The starting design was a 114-residue nanobody seated against the β-strands of a bacterial DUF2442 domain-containing protein. Nothing was tested at the bench: all structures and effects on binding described here were computed. Residues are numbered sequentially along each chain, not by an antibody scheme.

Target sequence: MIEVTAVKPRSEYRLLVTFSNGEDKHFDMRPYLHYPVFQKLENPGFFALASVDYGTVTWPGDIDIAPETLFIKGTPA

Starting nanobody: QVQLVESGGGLVQAEGSLRLSCLVSGDTSDAISIGWYRQAPGKQREFVARILIGGKLQYADSVRGRFTISKDNSKKTLYLQMGSLQPEDTAVYYCRLLDDNDYWGQGTQVTVSS

In CDR1, Ile32 lay on a patch around target Val7 and Leu16, while Asp30 paired with target Lys8. CDR2 set Arg50, Leu52 and Gln58 along target Thr18 to Ser20, and framework residues Tyr37 and Phe47 met target Gly22. From CDR3, Leu98 rested on target Leu16, and Arg96 and Asp100 formed salt bridges with target Asp24 and Arg10, respectively. Each trial modified the best design so far, called the template.

The first trial made the substitution Ile32Thr. The isoleucine had nestled against target Ala6, Val7, Lys8, Leu16 and Thr18. Predicted affinity for the variant fell sharply. No reliable complex emerged, probably because the smaller, polar threonine covered this largely nonpolar surface poorly. The starting design remained the template.

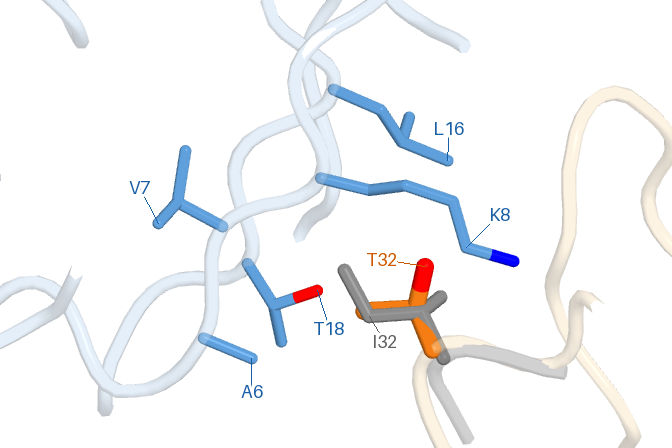
Ile32Thr, with the old side chain in gray, the new one in orange, and target Ala6, Val7, Lys8, Leu16 and Thr18 in blue. Each close-up shows one of several predicted models, with close polar atoms joined by dashes; the text goes by what most predictions agree on, which may be fewer bonds.

Trial 2 combined Leu98Phe and Asp102Glu in CDR3. Leu98 had contacted target Leu16 and Asp24, whereas Asp102 only grazed target Ala77. The model suggested that the pair greatly enhanced recognition. Phe98 kept the leucine's partners and also reached target His26 and Ala77, while Glu102 stayed peripheral. Asp99 and Asp100 gained salt bridges to target Lys8 and Arg14, respectively, and Asp30 lost its own. The broad ring plausibly filled space that leucine had left open. Both substitutions entered the template.

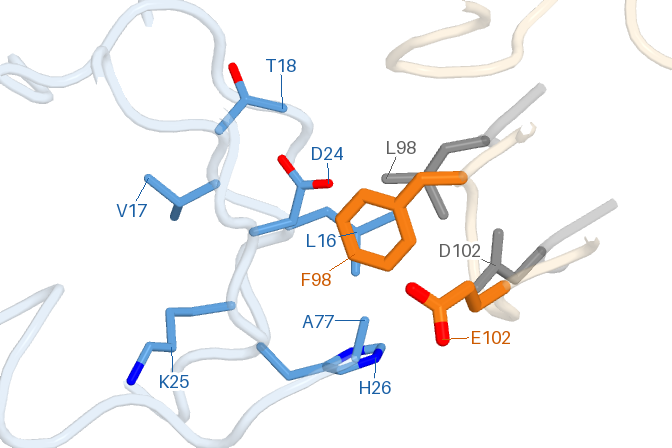
Leu98Phe and Asp102Glu, shown with target Leu16, Asp24, His26 and Ala77.

Trial 3 introduced Arg96Tyr and Asp99Val, replacing CDR3 residues that had formed salt bridges with target Asp24 and Lys8, respectively. Put simply, the nanobody was expected to stick far less tightly. It could not be placed with confidence. Losing complementary charges was a likely cause, though neither substitution could be blamed alone.

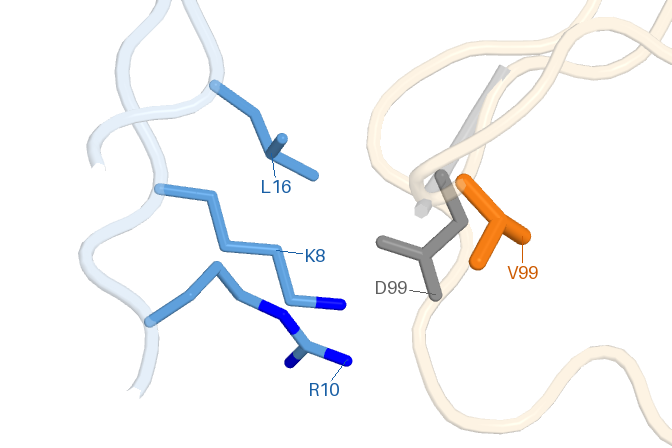
Asp99Val, overlaid on the template's pose near target Lys8, Arg10 and Leu16.

Trial 4 paired Ser33Thr in CDR1 with Asp99Ser. Ser33 had just brushed target Asp24, and Asp99 had paired with target Lys8. Predicted affinity dropped steeply, and the binding mode became uncertain. The missing carboxylate, crowding by threonine's extra methyl group, or both may have been responsible.

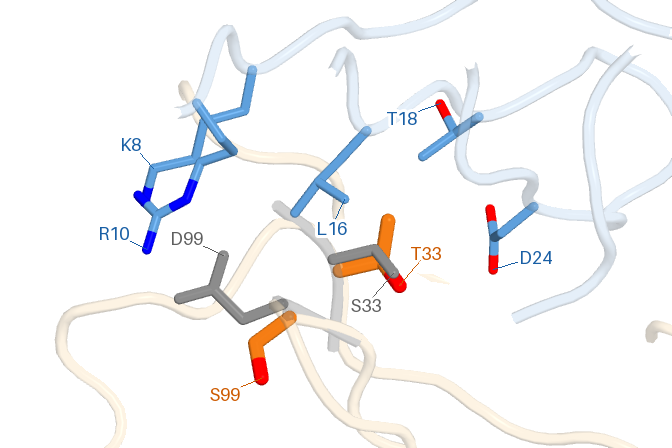
Ser33Thr and Asp99Ser, with target Lys8, Arg10, Leu16, Thr18 and Asp24.

Trial 5 made Arg50Lys and Phe98Tyr. Arg50 had lain against target Thr18, hydrogen-bonded to the backbone of Phe19 and Gly22, and paired with Asp24; Phe98 had sat among target Leu16, Asp24, His26 and Ala77. According to the model, these changes severely hindered recognition. No dependable arrangement was found. Lysine cannot reproduce arginine's spread of hydrogen bonds, and a tyrosine hydroxyl can be costly to bury, so either could have contributed.

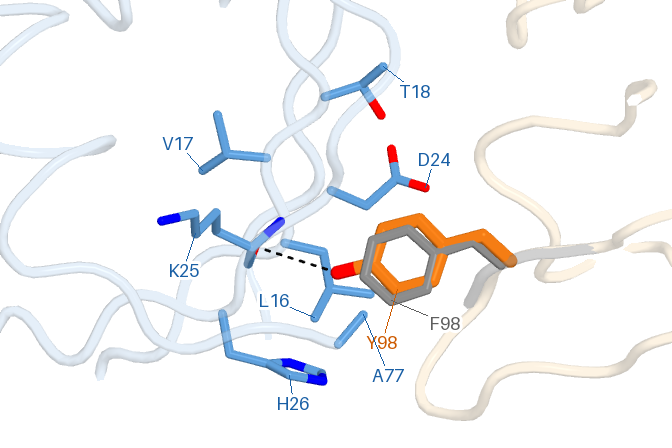
Phe98Tyr among target Leu16, Thr18, Asp24, His26 and Ala77.

In trial 6, Asp99Asn and Asp100Asn turned neighboring acids into amides. Asp99 had engaged target Lys8, and Asp100 target Arg10 and Arg14. In plain terms, the computed grip became much looser, with no well-defined complex. Because asparagine keeps nearly the shape of aspartate, the result pointed to a need for negative charge opposite this basic patch.

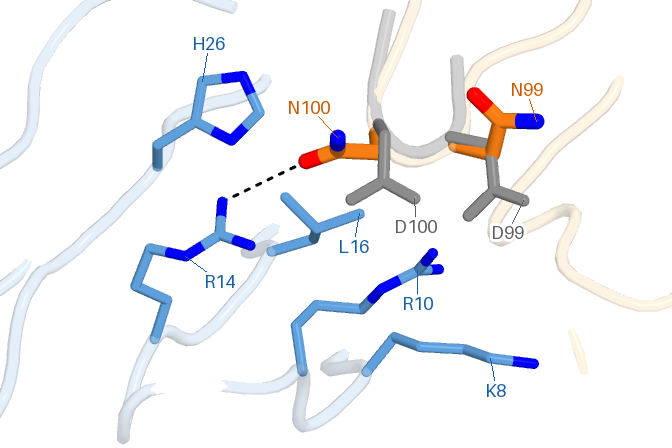
Asp99Asn and Asp100Asn, with target Lys8, Arg10 and Arg14.

Trial 7 made Phe98Leu alone, retaining Glu102 but removing the ring that touched target Leu16, Asp24, His26 and Ala77. Predicted affinity went down markedly. Leucine no longer reached His26, and the bridges from Asp99 to target Lys8 and from Asp100 to target Arg14 disappeared, although Asp30 gained bridges of its own. This reversal singled out phenylalanine as the likely source of the gain in trial 2, perhaps through both packing and the positioning of CDR3. Phe98 was kept.

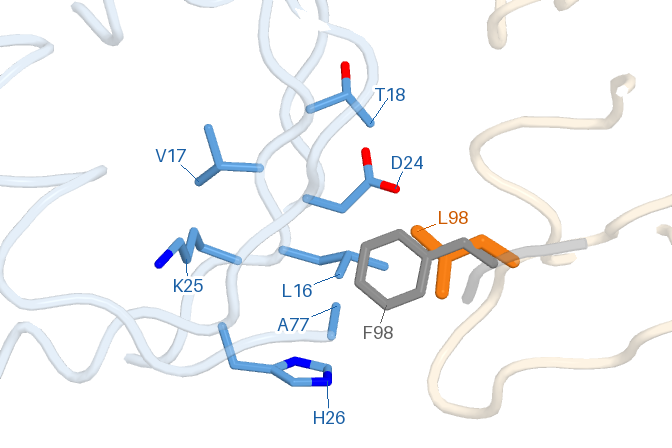
Phe98Leu beside target Leu16, Asp24, His26 and Ala77.

Trial 8 combined Ile32Phe with Phe98Leu. The original side chains had shared target Leu16, with Ile32 extending toward target Ala6 and Phe98 toward target His26. The model indicated much poorer recognition and offered no trustworthy placement. A ring at position 32 evidently did not make up for the one removed at 98, but its own effect could not be separated.

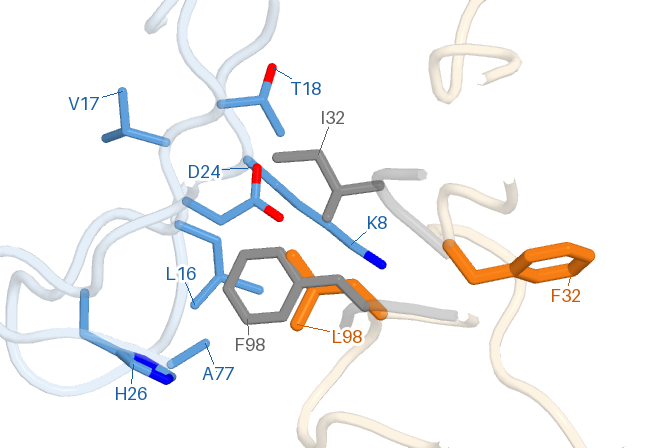
Ile32Phe and Phe98Leu, overlaid on the template's pose with target Lys8, Leu16, Thr18 and His26.

Trial 9 brought Asp30Tyr and Ile32Tyr into CDR1. Asp30 had made a backbone hydrogen bond to target Lys8, beside the patch covered by Ile32. This nanobody was predicted to hold on far more weakly, and its position was unresolved. Together with the threonine and phenylalanine variants, this suggested that site 32 suited a medium-sized aliphatic residue, although only threonine had been tried alone.

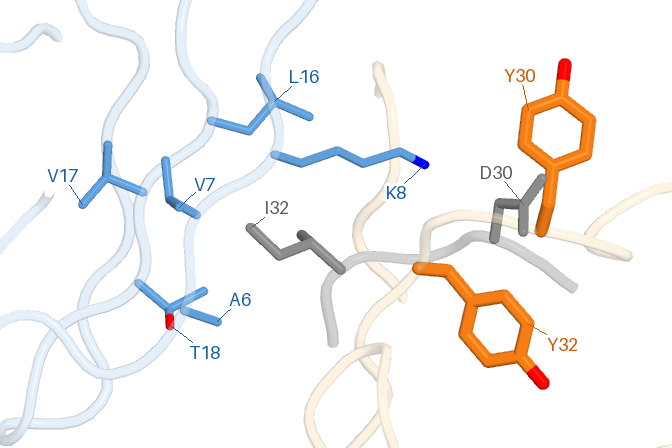
Asp30Tyr and Ile32Tyr, overlaid on the template's pose near target Ala6, Val7, Lys8, Leu16 and Thr18.

Trial 10 joined Leu52Pro to Arg96Met. Leu52 had covered target Thr5, Ala6 and Thr18, and Arg96 had paired with target Asp24. Computed affinity declined steeply, leaving no convincing complex. Proline may have distorted the CDR2 backbone, while methionine offered length without a positive charge.

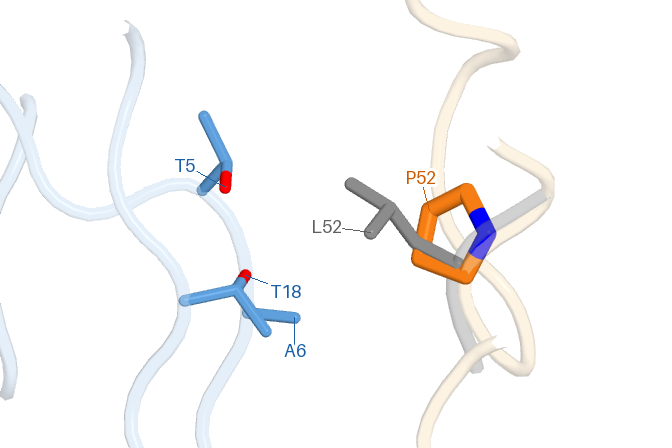
Leu52Pro, overlaid on the template's pose against target Thr5, Ala6 and Thr18.

Trial 11 tested Gln58Ala with Arg96Tyr. Gln58 had hydrogen-bonded to the backbone of target Phe19 and Ser20, and Arg96 had bridged to target Asp24. The model suggested that recognition suffered badly, and it settled on no clear orientation. Neither new side chain could supply its predecessor's interaction, which probably explained the loss without showing which mattered more.

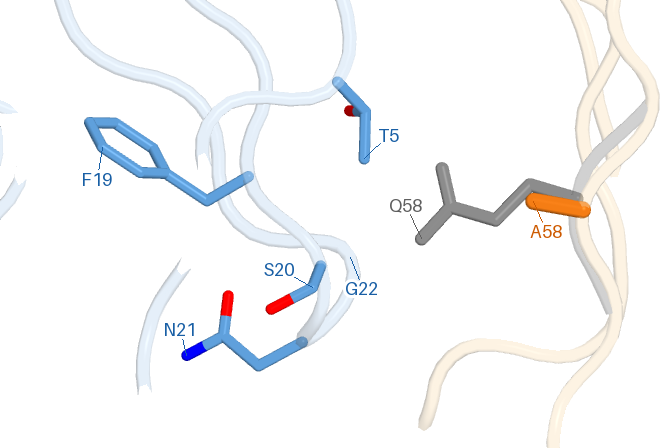
Gln58Ala, overlaid on the template's pose beside target Phe19, Ser20, Asn21 and Gly22.

In trial 12, Leu52Ala shortened the CDR2 side chain lying over target Thr5, Ala6 and Thr18. Simply stated, the binder was expected to stick much less well. No secure placement remained. This single change implied that leucine's bulk mattered, presumably because the methyl groups of alanine and threonine offer a useful hydrophobic surface.

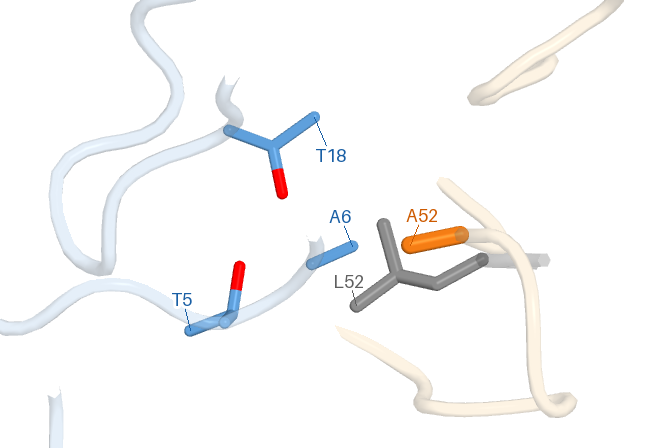
Leu52Ala, with target Thr5, Ala6 and Thr18.

Trial 13 made Asp30Ser and Asp99Ser. Both aspartates had engaged target Lys8, the former by a backbone hydrogen bond and the latter by a salt bridge. Predicted affinity fell a long way. Ser30 preserved the backbone bond, but Ser99 merely skimmed target Leu16 and His26. Reduced negative charge near the target's basic residues again seemed the likeliest cause.

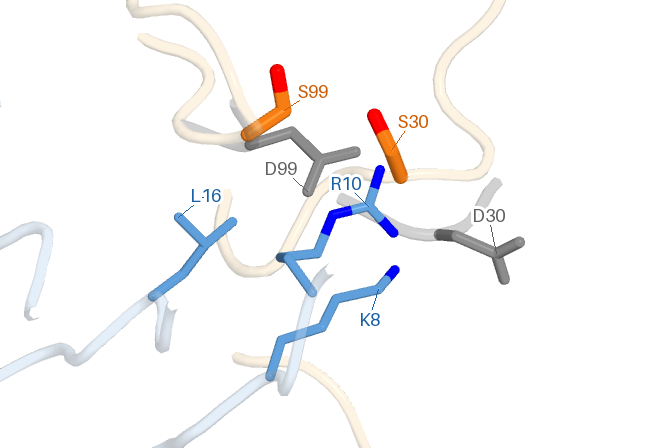
Asp30Ser and Asp99Ser near target Lys8, Arg10 and Leu16.

Trial 14 introduced Asp30Glu and Arg96Lys, at the backbone contact with target Lys8 and the salt bridge with target Asp24, respectively. The model suggested that the pair improved recognition. Glu30 kept the backbone bond and added salt bridges to target Lys8 and Arg10, while Lys96 still paired with Asp24. Asp99 lost its bridge, and Glu102 came near the like-charged Asp24, but Phe47 and Phe98 gained contact with target Asn21 and Thr18, respectively. Glutamate's longer reach may have helped, though neither change was isolated. Both were carried into the template.

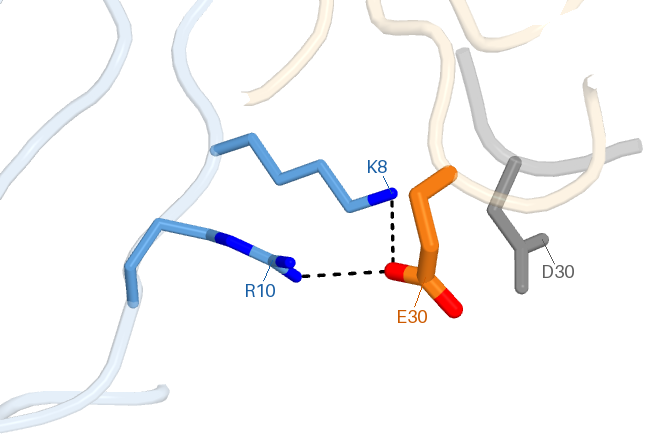
Asp30Glu, with target Lys8 and Arg10.

Trial 15 made Ala31Trp in CDR1, where alanine had only glanced against target Lys8. In short, the nanobody was predicted to stick less tightly. Tryptophan made no closer contact, and Glu30 lost its backbone bond to Lys8, although Asp99 regained its bridge. The indole may have disturbed the loop while adding no useful packing.

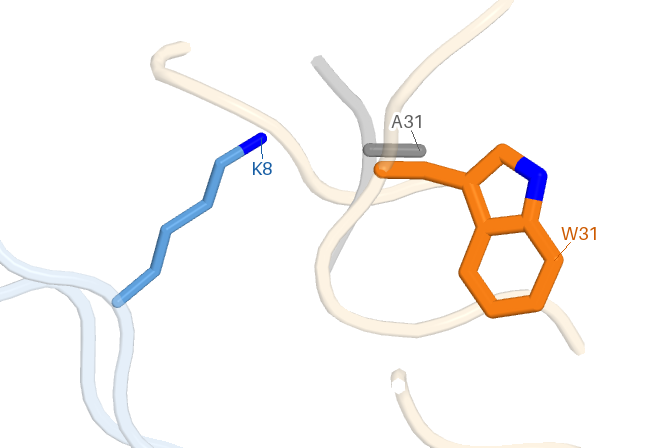
Ala31Trp beside target Lys8.

Trial 16 tried Ala31Gln at the same position on the fringe of target Lys8. Predicted affinity decreased greatly, and the complex was no longer well defined. Size alone could not explain why glutamine fared worse than tryptophan, and the contacts gave no answer. Ala31 stayed.

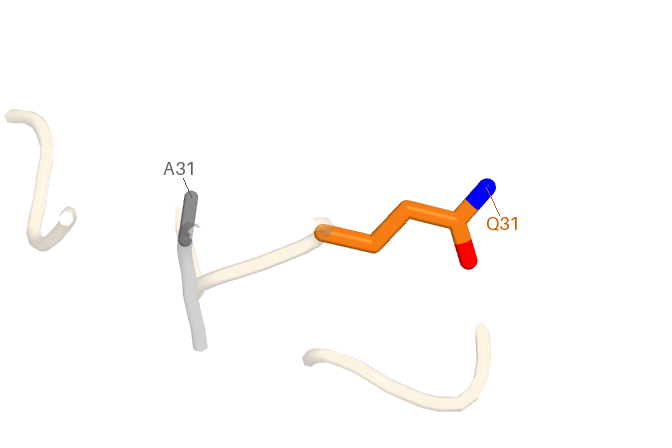
Ala31Gln, overlaid on the template's pose with no target residue near enough to draw.

Trial 17 combined Glu30Leu and Arg50Lys. Glu30 had bridged to target Lys8 and Arg10, while Arg50 had engaged target Thr5, Thr18, Phe19, Gly22 and Asp24. The model indicated that the changes hindered recognition. Leu30 retained only the backbone bond to Lys8. Lys50 still reached the Gly22 backbone and Asp24 but gave up arginine's other partners. Either the lost acid or the thinner network at position 50 could have accounted for the decline.

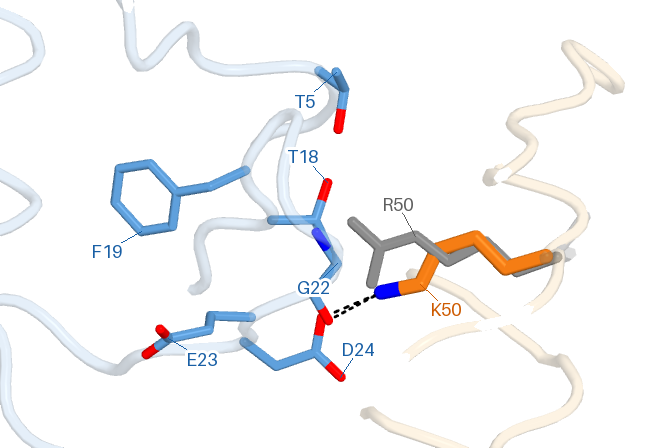
Arg50Lys among target Thr5, Thr18, Phe19, Gly22 and Asp24.

Trial 18 paired Glu30Tyr with Asp100Thr. Between them, the acids had formed salt bridges with target Lys8, Arg10 and Arg14, and backbone hydrogen bonds with Lys8 and His26. Put plainly, the expected hold on the target was far weaker. No credible binding mode emerged, consistent with earlier losses when acids were withdrawn from this region.

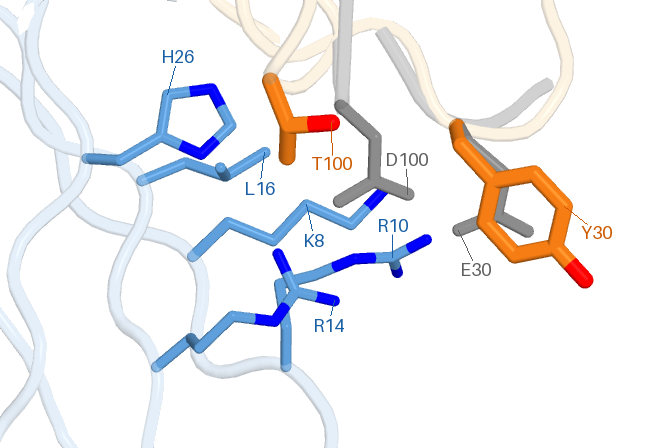
Glu30Tyr and Asp100Thr, overlaid on the template's pose with target Lys8, Arg10, Arg14 and His26.

Trial 19 made Thr28Phe at a CDR1 position that had no persistent contact with the target. Predicted affinity went up. Phenylalanine made no lasting contact either, but the salt bridges to target Lys8 and Arg10 passed from Glu30 to Asp99. An indirect effect on loop conformation was possible, though direct contacts did not explain the gain. The substitution was retained.

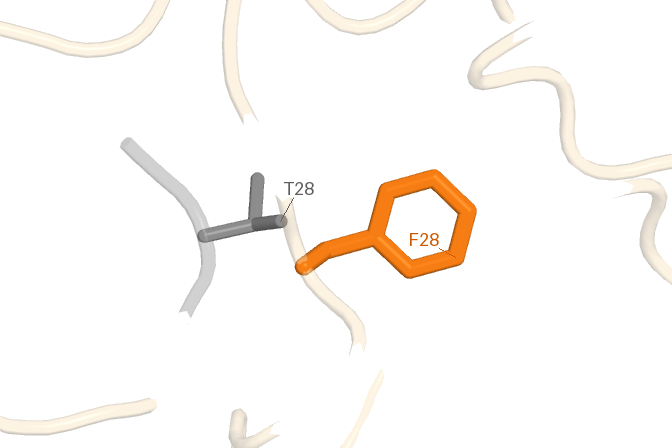
Thr28Phe, with no target residue close enough to be shown.

The best design overall thus carried Thr28Phe, Asp30Glu, Arg96Lys, Leu98Phe and Asp102Glu. Its interface was modeled with confidence, and its predicted binding was far better than that of the starting nanobody.

Final nanobody: QVQLVESGGGLVQAEGSLRLSCLVSGDFSEAISIGWYRQAPGKQREFVARILIGGKLQYADSVRGRFTISKDNSKKTLYLQMGSLQPEDTAVYYCKLFDDNEYWGQGTQVTVSS

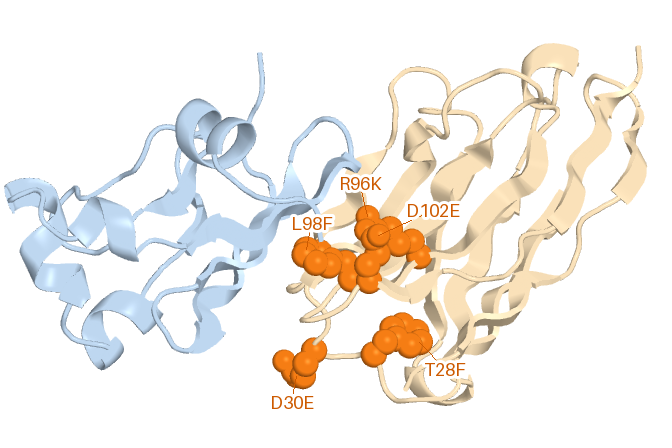
The whole final complex, with the target in pale blue, the nanobody in pale orange and the side chains that differ from the start as orange spheres.

The predictions favored a binder that covered the target's strands around Leu16 and Thr18 with well-fitted hydrophobic side chains: isoleucine at 32, leucine at 52 and, at 98, a phenylalanine able to reach target His26. Each was supported by a single substitution. Around this center they favored complementary charge, with acids at 30, 99 and 100 near the target's basic patch of Lys8, Arg10 and Arg14, and lysine or arginine at 96 opposite target Asp24. Keeping those acids appeared to matter more than any particular pairing among them. Arg50 and Gln58 supplied hydrogen bonds to the target backbone around Phe19, although they were only ever changed alongside other residues. Away from the main contacts, the model preferred alanine at 31 and phenylalanine at 28, for unclear reasons. The changes to avoid, on this computed evidence, were shrinking the central hydrophobic residues, making them more polar, and neutralizing the charges that surrounded them.